Client: The target is the anti-anti-sigma regulatory factor SpoIIAA from the Chlorobium/Pelodictyon group.

Target sequence: MEFSVDTSAGVRVGVAILPERIDAASCAELQAAAAGWLKQTANLVFDCSGLDFIDSSGLGVLVSTLRKTIEQDGDLKLACLGMKASMLMELTKAKRLFSIHPDAVSAIAAFHGGVRQ

Starting binder sequence: NNSGASPALKKFIREQLAFLPVSEEKKEEYFKELLSMVSTFKDFKEYLEGLVSFREDKIKEYGADEKLPGLNAKIIEIFGEATKDLKAVIAKIN

Here is the predicted structure of the unmutated complex.
């Protein structure tokens, strides 16, 4: 899992590239990594472009991470959802909890507010 | 895999997907994805039961958490609605 911090607009946004698979066997690793990322910023983007499989255990980590970002007055935004993740979000209605974006650039921009006024 | 599922199962899955608030293109994509994971009514019922069991566990966990009462209430409401819808589908599988 790769992680970087975008500071180009004066707002710290952490961008994590998710692995190919998040399930009961691997979700603890994501949860531990997210705890470390949250020490750097409460504004997270999960780039799902390489994520081929996610189950209910993986969804649990996403919801847990969202809750932790909101505790710190931030947010977790999801980018590049593949078909399996999109279906899981739809069937569980979890997409109502998350800010979902077509790509990481648009997810990052949503933290920046888009326009100076 | 499409080769293992009966016409009856395929028709049933399409009927359940018809009510999702998504495009017809998305419904077709979800149909293909479900058929890659389930081949029988038993398989489909078990898949849906897993989604229900997970949400019931999270509703119980977050109902006890005092830190985020507004978010917890929203999660419980959303997951409760999803559980109700999924249980209704499961009930149609005898």
């Amino acid at each position: 899992m790769e992680f970087s911090v975008d500071t180009s607009a004066g707002v710290r946004v952490g961008v994590a590239i998710l692995p190919e698979r998040i399930d009961a066997a691997s979700c603890a690793e994501l949860q531990a990594a997210a705890a470390g990322w949250l020490k750097q910023t409460a504004n997270l983007v999960f780039d799902c472009s390489g994520l081929d499989f996610i189950d209910s255990s993986g969804l649990g980590v996403l919801v847990s991470t969202l809750r932790k970002t909101i505790e710190q007055d931030g947010d977790l935004k999801l980018a590049c959802l593949g078909m399996k993740a999109s279906m899981l979000m739809e069937l569980t209605k979890a997409k109502r909890l998350f800010s979902i974006h077509p790509d990481a650039v648009s997810a990052i921009a949503a933290f920046h507010g888009g326009v100076r006024q | 895999n499409n080769s293992g599922a009966s016409p009856a199962l395929k028709k049933f899955i399409r009927e359940q997907l018809a009510f999702l608030p998504v495009s017809e293109e998305k419904k077709e994509e979800y149909f293909k994805e479900l058929l890659s994971m389930v081949s029988t009514f038993k398989d489909f019922k078990e898949y849906l039961e897993g989604l229900v069991s997970f949400r019931e566990d999270k509703i119980k966990e977050y109902g006890a958490d005092e830190k985020l009462p507004g978010l917890n209430a929203k999660i419980i409401e959303i997951f409760g609605e999803a559980t109700k819808d999924l249980k209704a589908v499961i009930a149609k599988i005898n």

Consultant: All the structures and binding effects here are computed predictions, not laboratory measurements.

Client: In the first round, does the binder with V22Y, Y30L and L51S outperform the starting design?

Consultant: No, it is predicted to bind far worse. In the binder's second helix, Y30 lies against the target's M83, S86, M87 and E90 and hydrogen-bonds to the S86 backbone, whereas leucine reaches only M87. The new loop tyrosine at 22 mostly loses valine's contact with the target's E90, and serine at 51 lets go of the target's L91. Thinner packing probably explains the drop, though no single swap can be blamed.

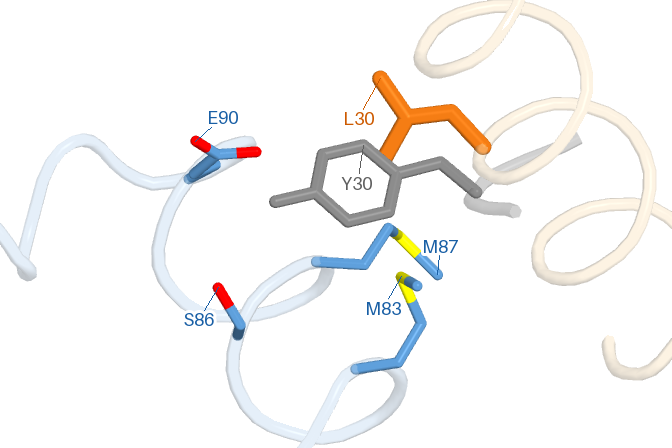
Binder swap Y30L beside M83, S86, M87 and E90, with the old side chain gray, the new one orange and the target's residues blue. The close-ups each come from a single predicted structure, whose polar contacts are dashed; the text goes by what most predictions agree on, which may be fewer bonds.

Client: Tighter or looser binding after F79L?

Consultant: Tighter, by prediction, so this becomes the current lead. In the fourth helix, phenylalanine rests on the target's L97, while leucine only grazes T92 and L97. Elsewhere, the binder's L20 and L51 meet the target's L91 and L88 respectively, and its G50 backbone hydrogen-bonds to the target's S56. Any benefit may come from the binder settling differently.

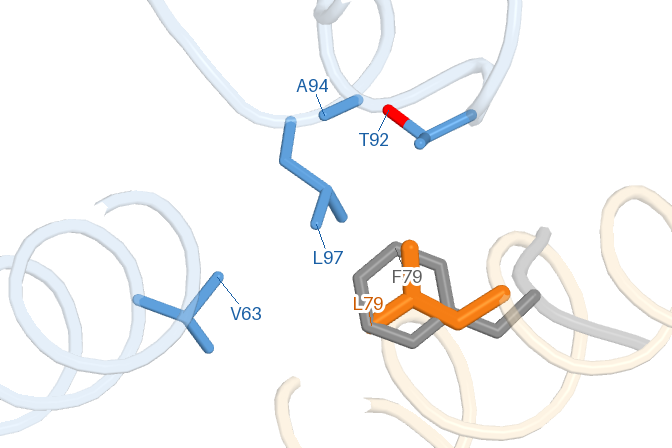
F79L near the target's V63, T92, A94 and L97.

Client: Would you label R55Y beneficial, detrimental or neutral?

Consultant: Detrimental, and heavily so in the prediction. In the current lead, this third-helix arginine has no lasting contact with the target. The tyrosine variant cannot be placed reliably, so there are no new contacts to explain the result.

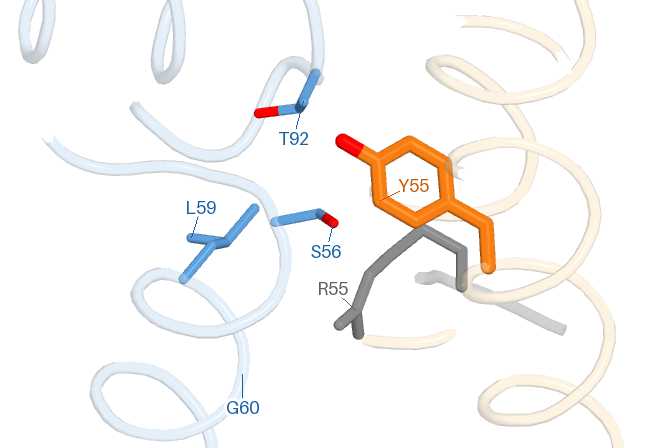
R55Y, laid onto the earlier design's pose, near the target's S56, L59, G60 and T92.

Client: Is binding enhanced by Y62F with A82V?

Consultant: No, predicted binding is greatly diminished. Position 62, in the third helix, still meets the target's V63 and R67, and position 82, in the fourth, still meets T92 and K93. However, the binder's N72 loses its hydrogen bond to the target's R67, and its L51 and K74 lose packing, although its K58 gains a bond to the target's S64. The missing hydroxyl or the bulkier valine may shift the fit.

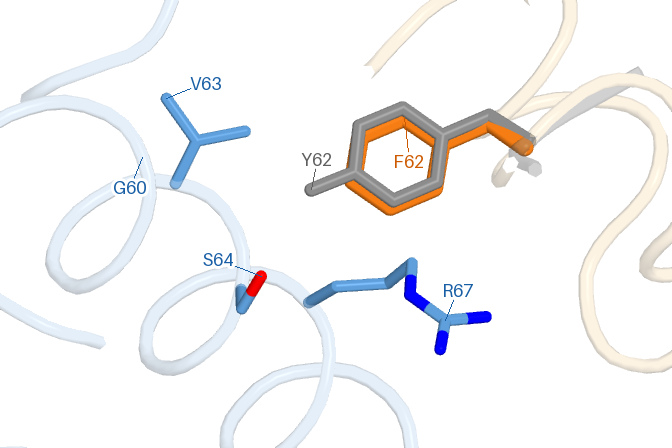
Y62F beside the target's G60, V63, S64 and R67.

Client: How does Y47M alter the way the binder recognises the target?

Consultant: Recognition worsens sharply in the model. The third-helix tyrosine sits against the target's L91, which methionine hardly reaches. The binder's L20 also leaves L91, and its K74 leaves the target's L97. A broad, rigid ring seems to cover this leucine better than a flexible chain does.

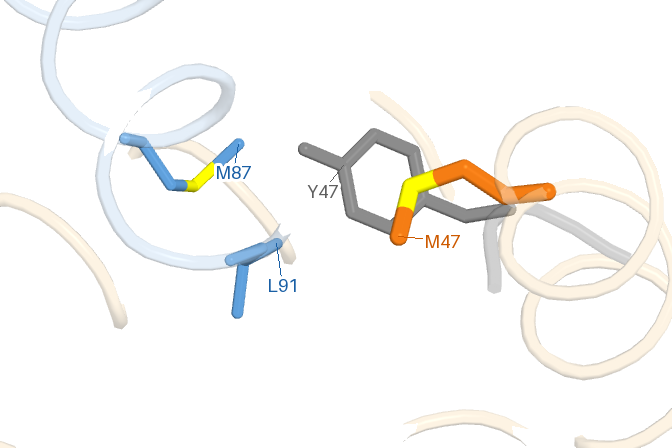
Y47M near the target's M87 and L91.

Client: Does the variant with Y30F and F31L outperform the current lead?

Consultant: No, its computed binding is far weaker. Phenylalanine at 30 keeps tyrosine's packing but lacks the hydrogen bond to the target's S86. Neither residue at 31 holds a contact with the target, so that swap might act through the binder's own fold. The contacts that arrived with F79L also vanish, and the cause cannot be assigned to either swap.

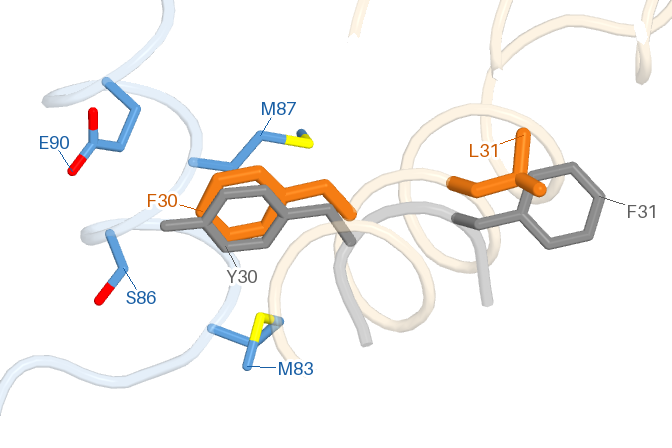
Y30F and F31L, with the target's M83, S86, M87 and E90.

Client: Is binding tighter or looser with E46D and R55Y?

Consultant: Much looser, the prediction says. This time the binder's Y55 lies against the target's L59 and T92 and hydrogen-bonds to both the side chain and backbone of T92. Position 46, also in the third helix, stays clear of the target before and after, and the contacts gained with F79L disappear. Attractive local bonds evidently do not guarantee a better design.

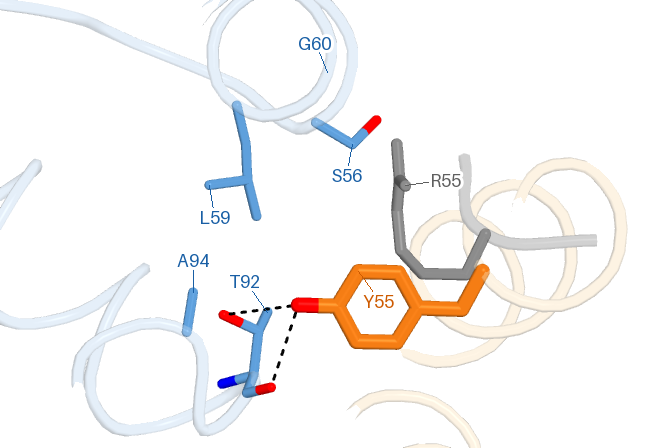
R55Y among the target's S56, L59, G60, T92 and A94.

Client: Which label fits Y30F, R55Y and L86H together: beneficial, detrimental or neutral?

Consultant: Beneficial, as modelled, and all three carry forward into the current lead. F30 keeps its packing without the bond to the target's S86, and Y55 rests on the target's T92, which arginine did not hold. At 86, in the fourth helix, histidine only brushes the target's L91, as leucine did. The contacts gained with F79L go here too, so their loss alone cannot explain the earlier setbacks. L86H is the only swap not seen before, but it is not isolated, and the contacts do not account for the gain.

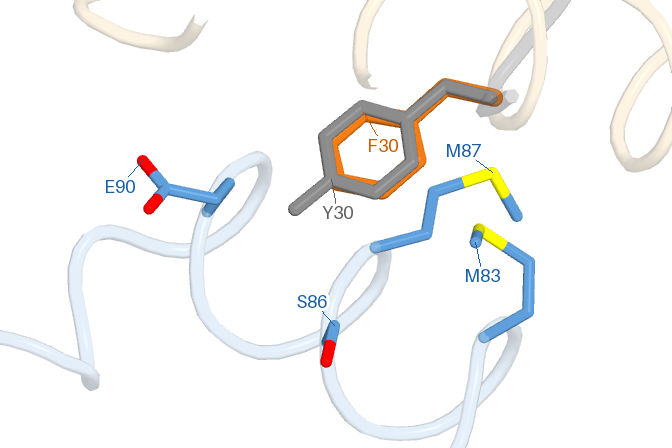
Y30F against the target's M83, S86, M87 and E90.

Client: Do E29T and I78V enhance binding?

Consultant: No, it is predicted to be diminished. Threonine at 29, in the second helix, still touches the target's M83, and valine at 78, in the fourth, keeps isoleucine's contacts with K93, R96 and L97. But the binder's F30 loses M83, hinting at poorer coverage of that methionine.

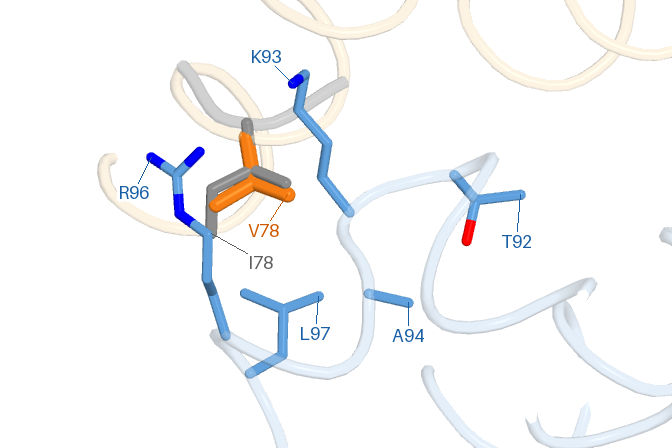
I78V beside the target's T92, K93, A94, R96 and L97.

Client: How does I78V alone alter recognition?

Consultant: Predicted recognition is essentially unchanged, and the current lead keeps isoleucine. Valine reaches the same K93, R96 and L97 on the target, so the extra carbon appears dispensable. That points to E29T, alone or in combination, as the trouble in the previous round.

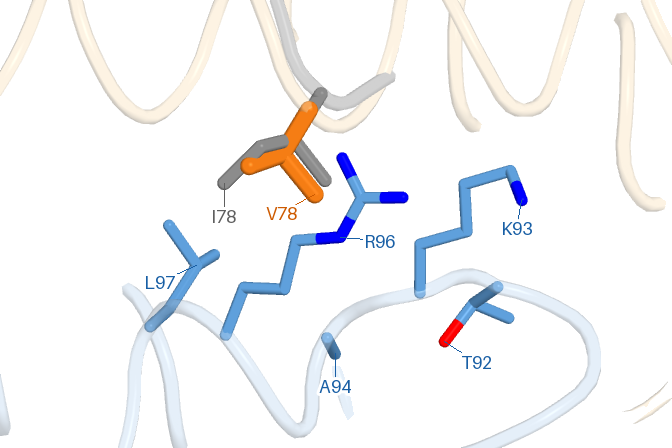
I78V on its own, with the target's T92, K93, A94, R96 and L97.

Client: Does a binder carrying D65S and K67E outperform the current lead?

Consultant: No, they perform alike in the prediction, and neither swap is kept. Both sit in the loop between the third and fourth helices. Serine gives up the salt bridge from D65 to the target's R67. The binder's K67 only skims the target's R67 and E71, while glutamate puts a like charge near E71. Both changes look unfavorable, so perhaps water softens these charge effects.

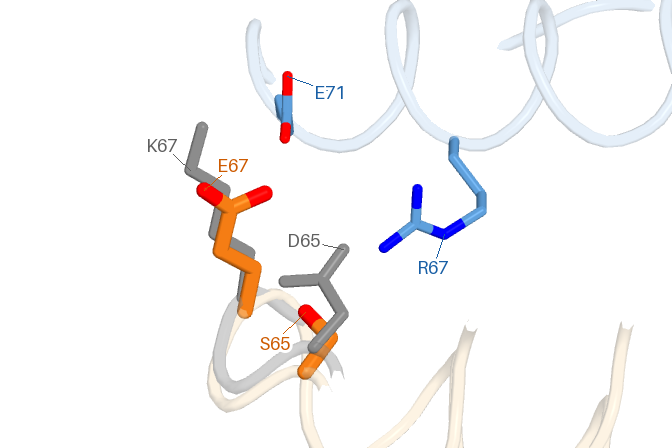
K67E and D65S near the target's R67 and E71.

Client: Tighter or looser after K74E and L79F?

Consultant: Tighter in the model, and this is now the current lead. In the fourth helix, glutamate at 74 keeps contact with the target's L97 but drops lysine's hydrogen bond to the R96 backbone. Its negative charge may suit the neighborhood of that arginine. Position 79 returns to phenylalanine, lightly touching the target's V63, T92, A94 and L97, where leucine only grazed T92. The binder's H86 gains a hydrogen bond to the target's L91 backbone, while its A82 leaves T92. Neither swap earns the credit alone, and the earlier advantage of leucine may depend on context.

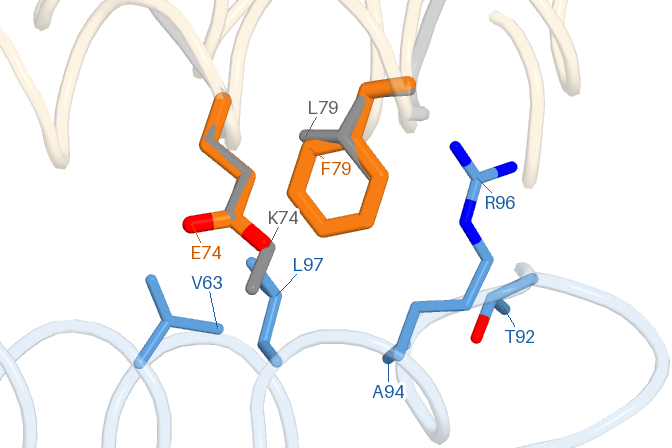
K74E and L79F, with the target's V63, T92, A94, R96 and L97.

Client: Is F54Y beneficial, detrimental or neutral?

Consultant: Detrimental, according to the prediction. Either ring, projecting from the third helix, covers the target's S56, L59 and G60. With tyrosine, the binder's A82 regains the target's T92, but its H86 loses the backbone hydrogen bond. The added hydroxyl finds no bonding partner on the target and may nudge the binder out of position.

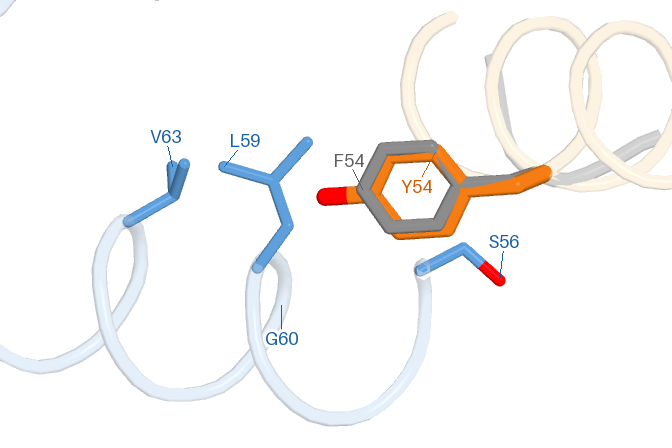
F54Y against the target's S56, L59, G60 and V63.

Client: Is binding enhanced by F30T with I75L?

Consultant: No, the computed binding is weaker. Threonine abandons the target's M83, S86, M87 and E90 and touches L91 instead. Leucine at 75, in the fourth helix, keeps the target's R67 and L97 and adds V63. The binder's K26 and S36 gain hydrogen bonds, while its V22 and E33 lose some packing. Removing the ring is the likelier cause, though the swaps are not separated.

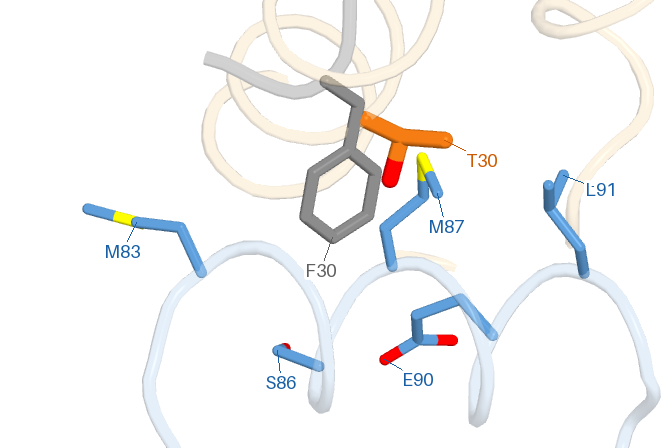
F30T near the target's M83, S86, M87, E90 and L91.

Client: What does F30Y do to recognition?

Consultant: It is predicted to stay about the same, so phenylalanine remains. Tyrosine covers the same M83, S86, M87 and E90 on the target, without recovering its original bond to S86. The binder's L20 gains the target's E90, while its H86 loses the bond to L91. The ring seems to matter more here than the hydroxyl.

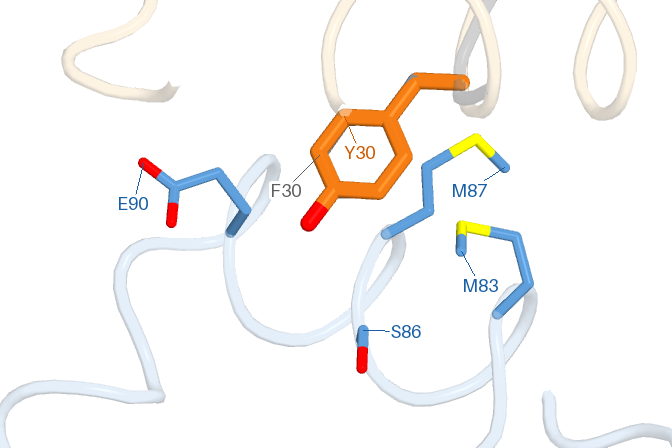
F30Y against the target's M83, S86, M87 and E90.

Client: Does the N72W variant outperform the current lead?

Consultant: No, it is predicted to underperform by a wide margin. The fourth-helix asparagine hydrogen-bonds to the target's R67, and the tryptophan variant has no dependable pose. Replacing a small polar partner with a bulky ring may crowd that arginine, but this is only an inference.

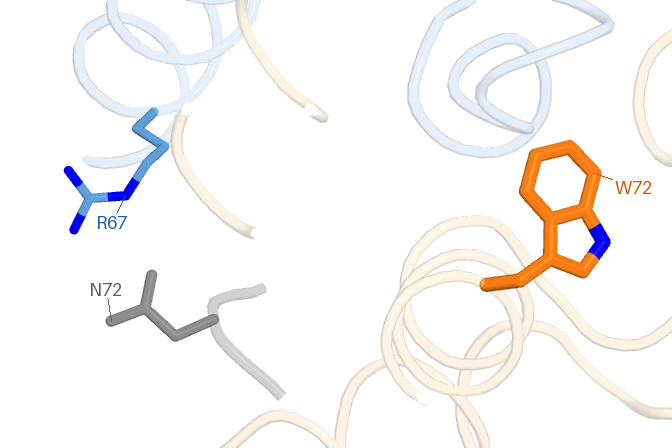
N72W, laid onto the earlier design's pose, beside the target's R67.

Client: Which design is best overall?

Consultant: The one from the K74E and L79F round. It differs from the start by Y30F, R55Y, K74E and L86H, is predicted to bind far better, and has a confidently modelled interface.

Final binder sequence: NNSGASPALKKFIREQLAFLPVSEEKKEEFFKELLSMVSTFKDFKEYLEGLVSFYEDKIKEYGADEKLPGLNAEIIEIFGEATKDHKAVIAKIN

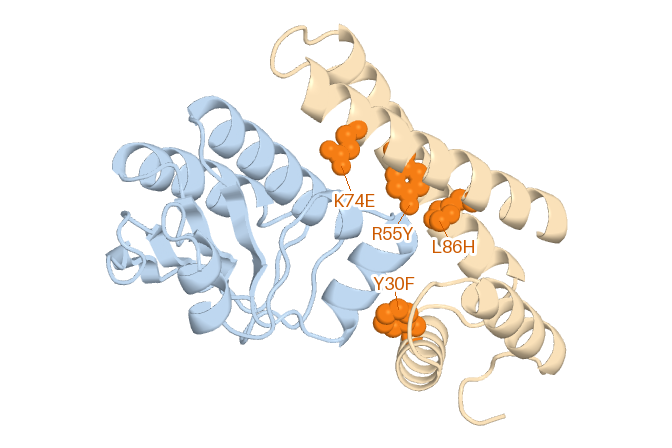
The whole final complex, with the target pale blue, the binder pale orange and the side chains that differ from the start as orange spheres.

Client: What does this target want from a binder?

Consultant: The predictions favor aromatic rings on its helical surface: phenylalanine or tyrosine at binder position 30 over the target's M83, S86, M87 and E90, tyrosine at 47 on L91, and phenylalanine at 54 over S56, L59 and G60.

Around the target's R67, they favor keeping the binder's small, polar N72, with Y62, L68, L71 and I75 packed nearby, while the D65 salt bridge appears expendable. Along the target's K93, R96 and L97, isoleucine or valine serves at binder position 78, and the acidic E81 and D85 pair with the target's R96 and K93 respectively, though those pairs are never varied. The binder's Y55, E74 and H86 are supported only in combination, and Y55 fares badly in other settings.

The predictions discourage methionine at 47, tyrosine at 54 and tryptophan at 72. Less certainly, since these come with other swaps, they also argue against losing the ring at 30 or shortening E29.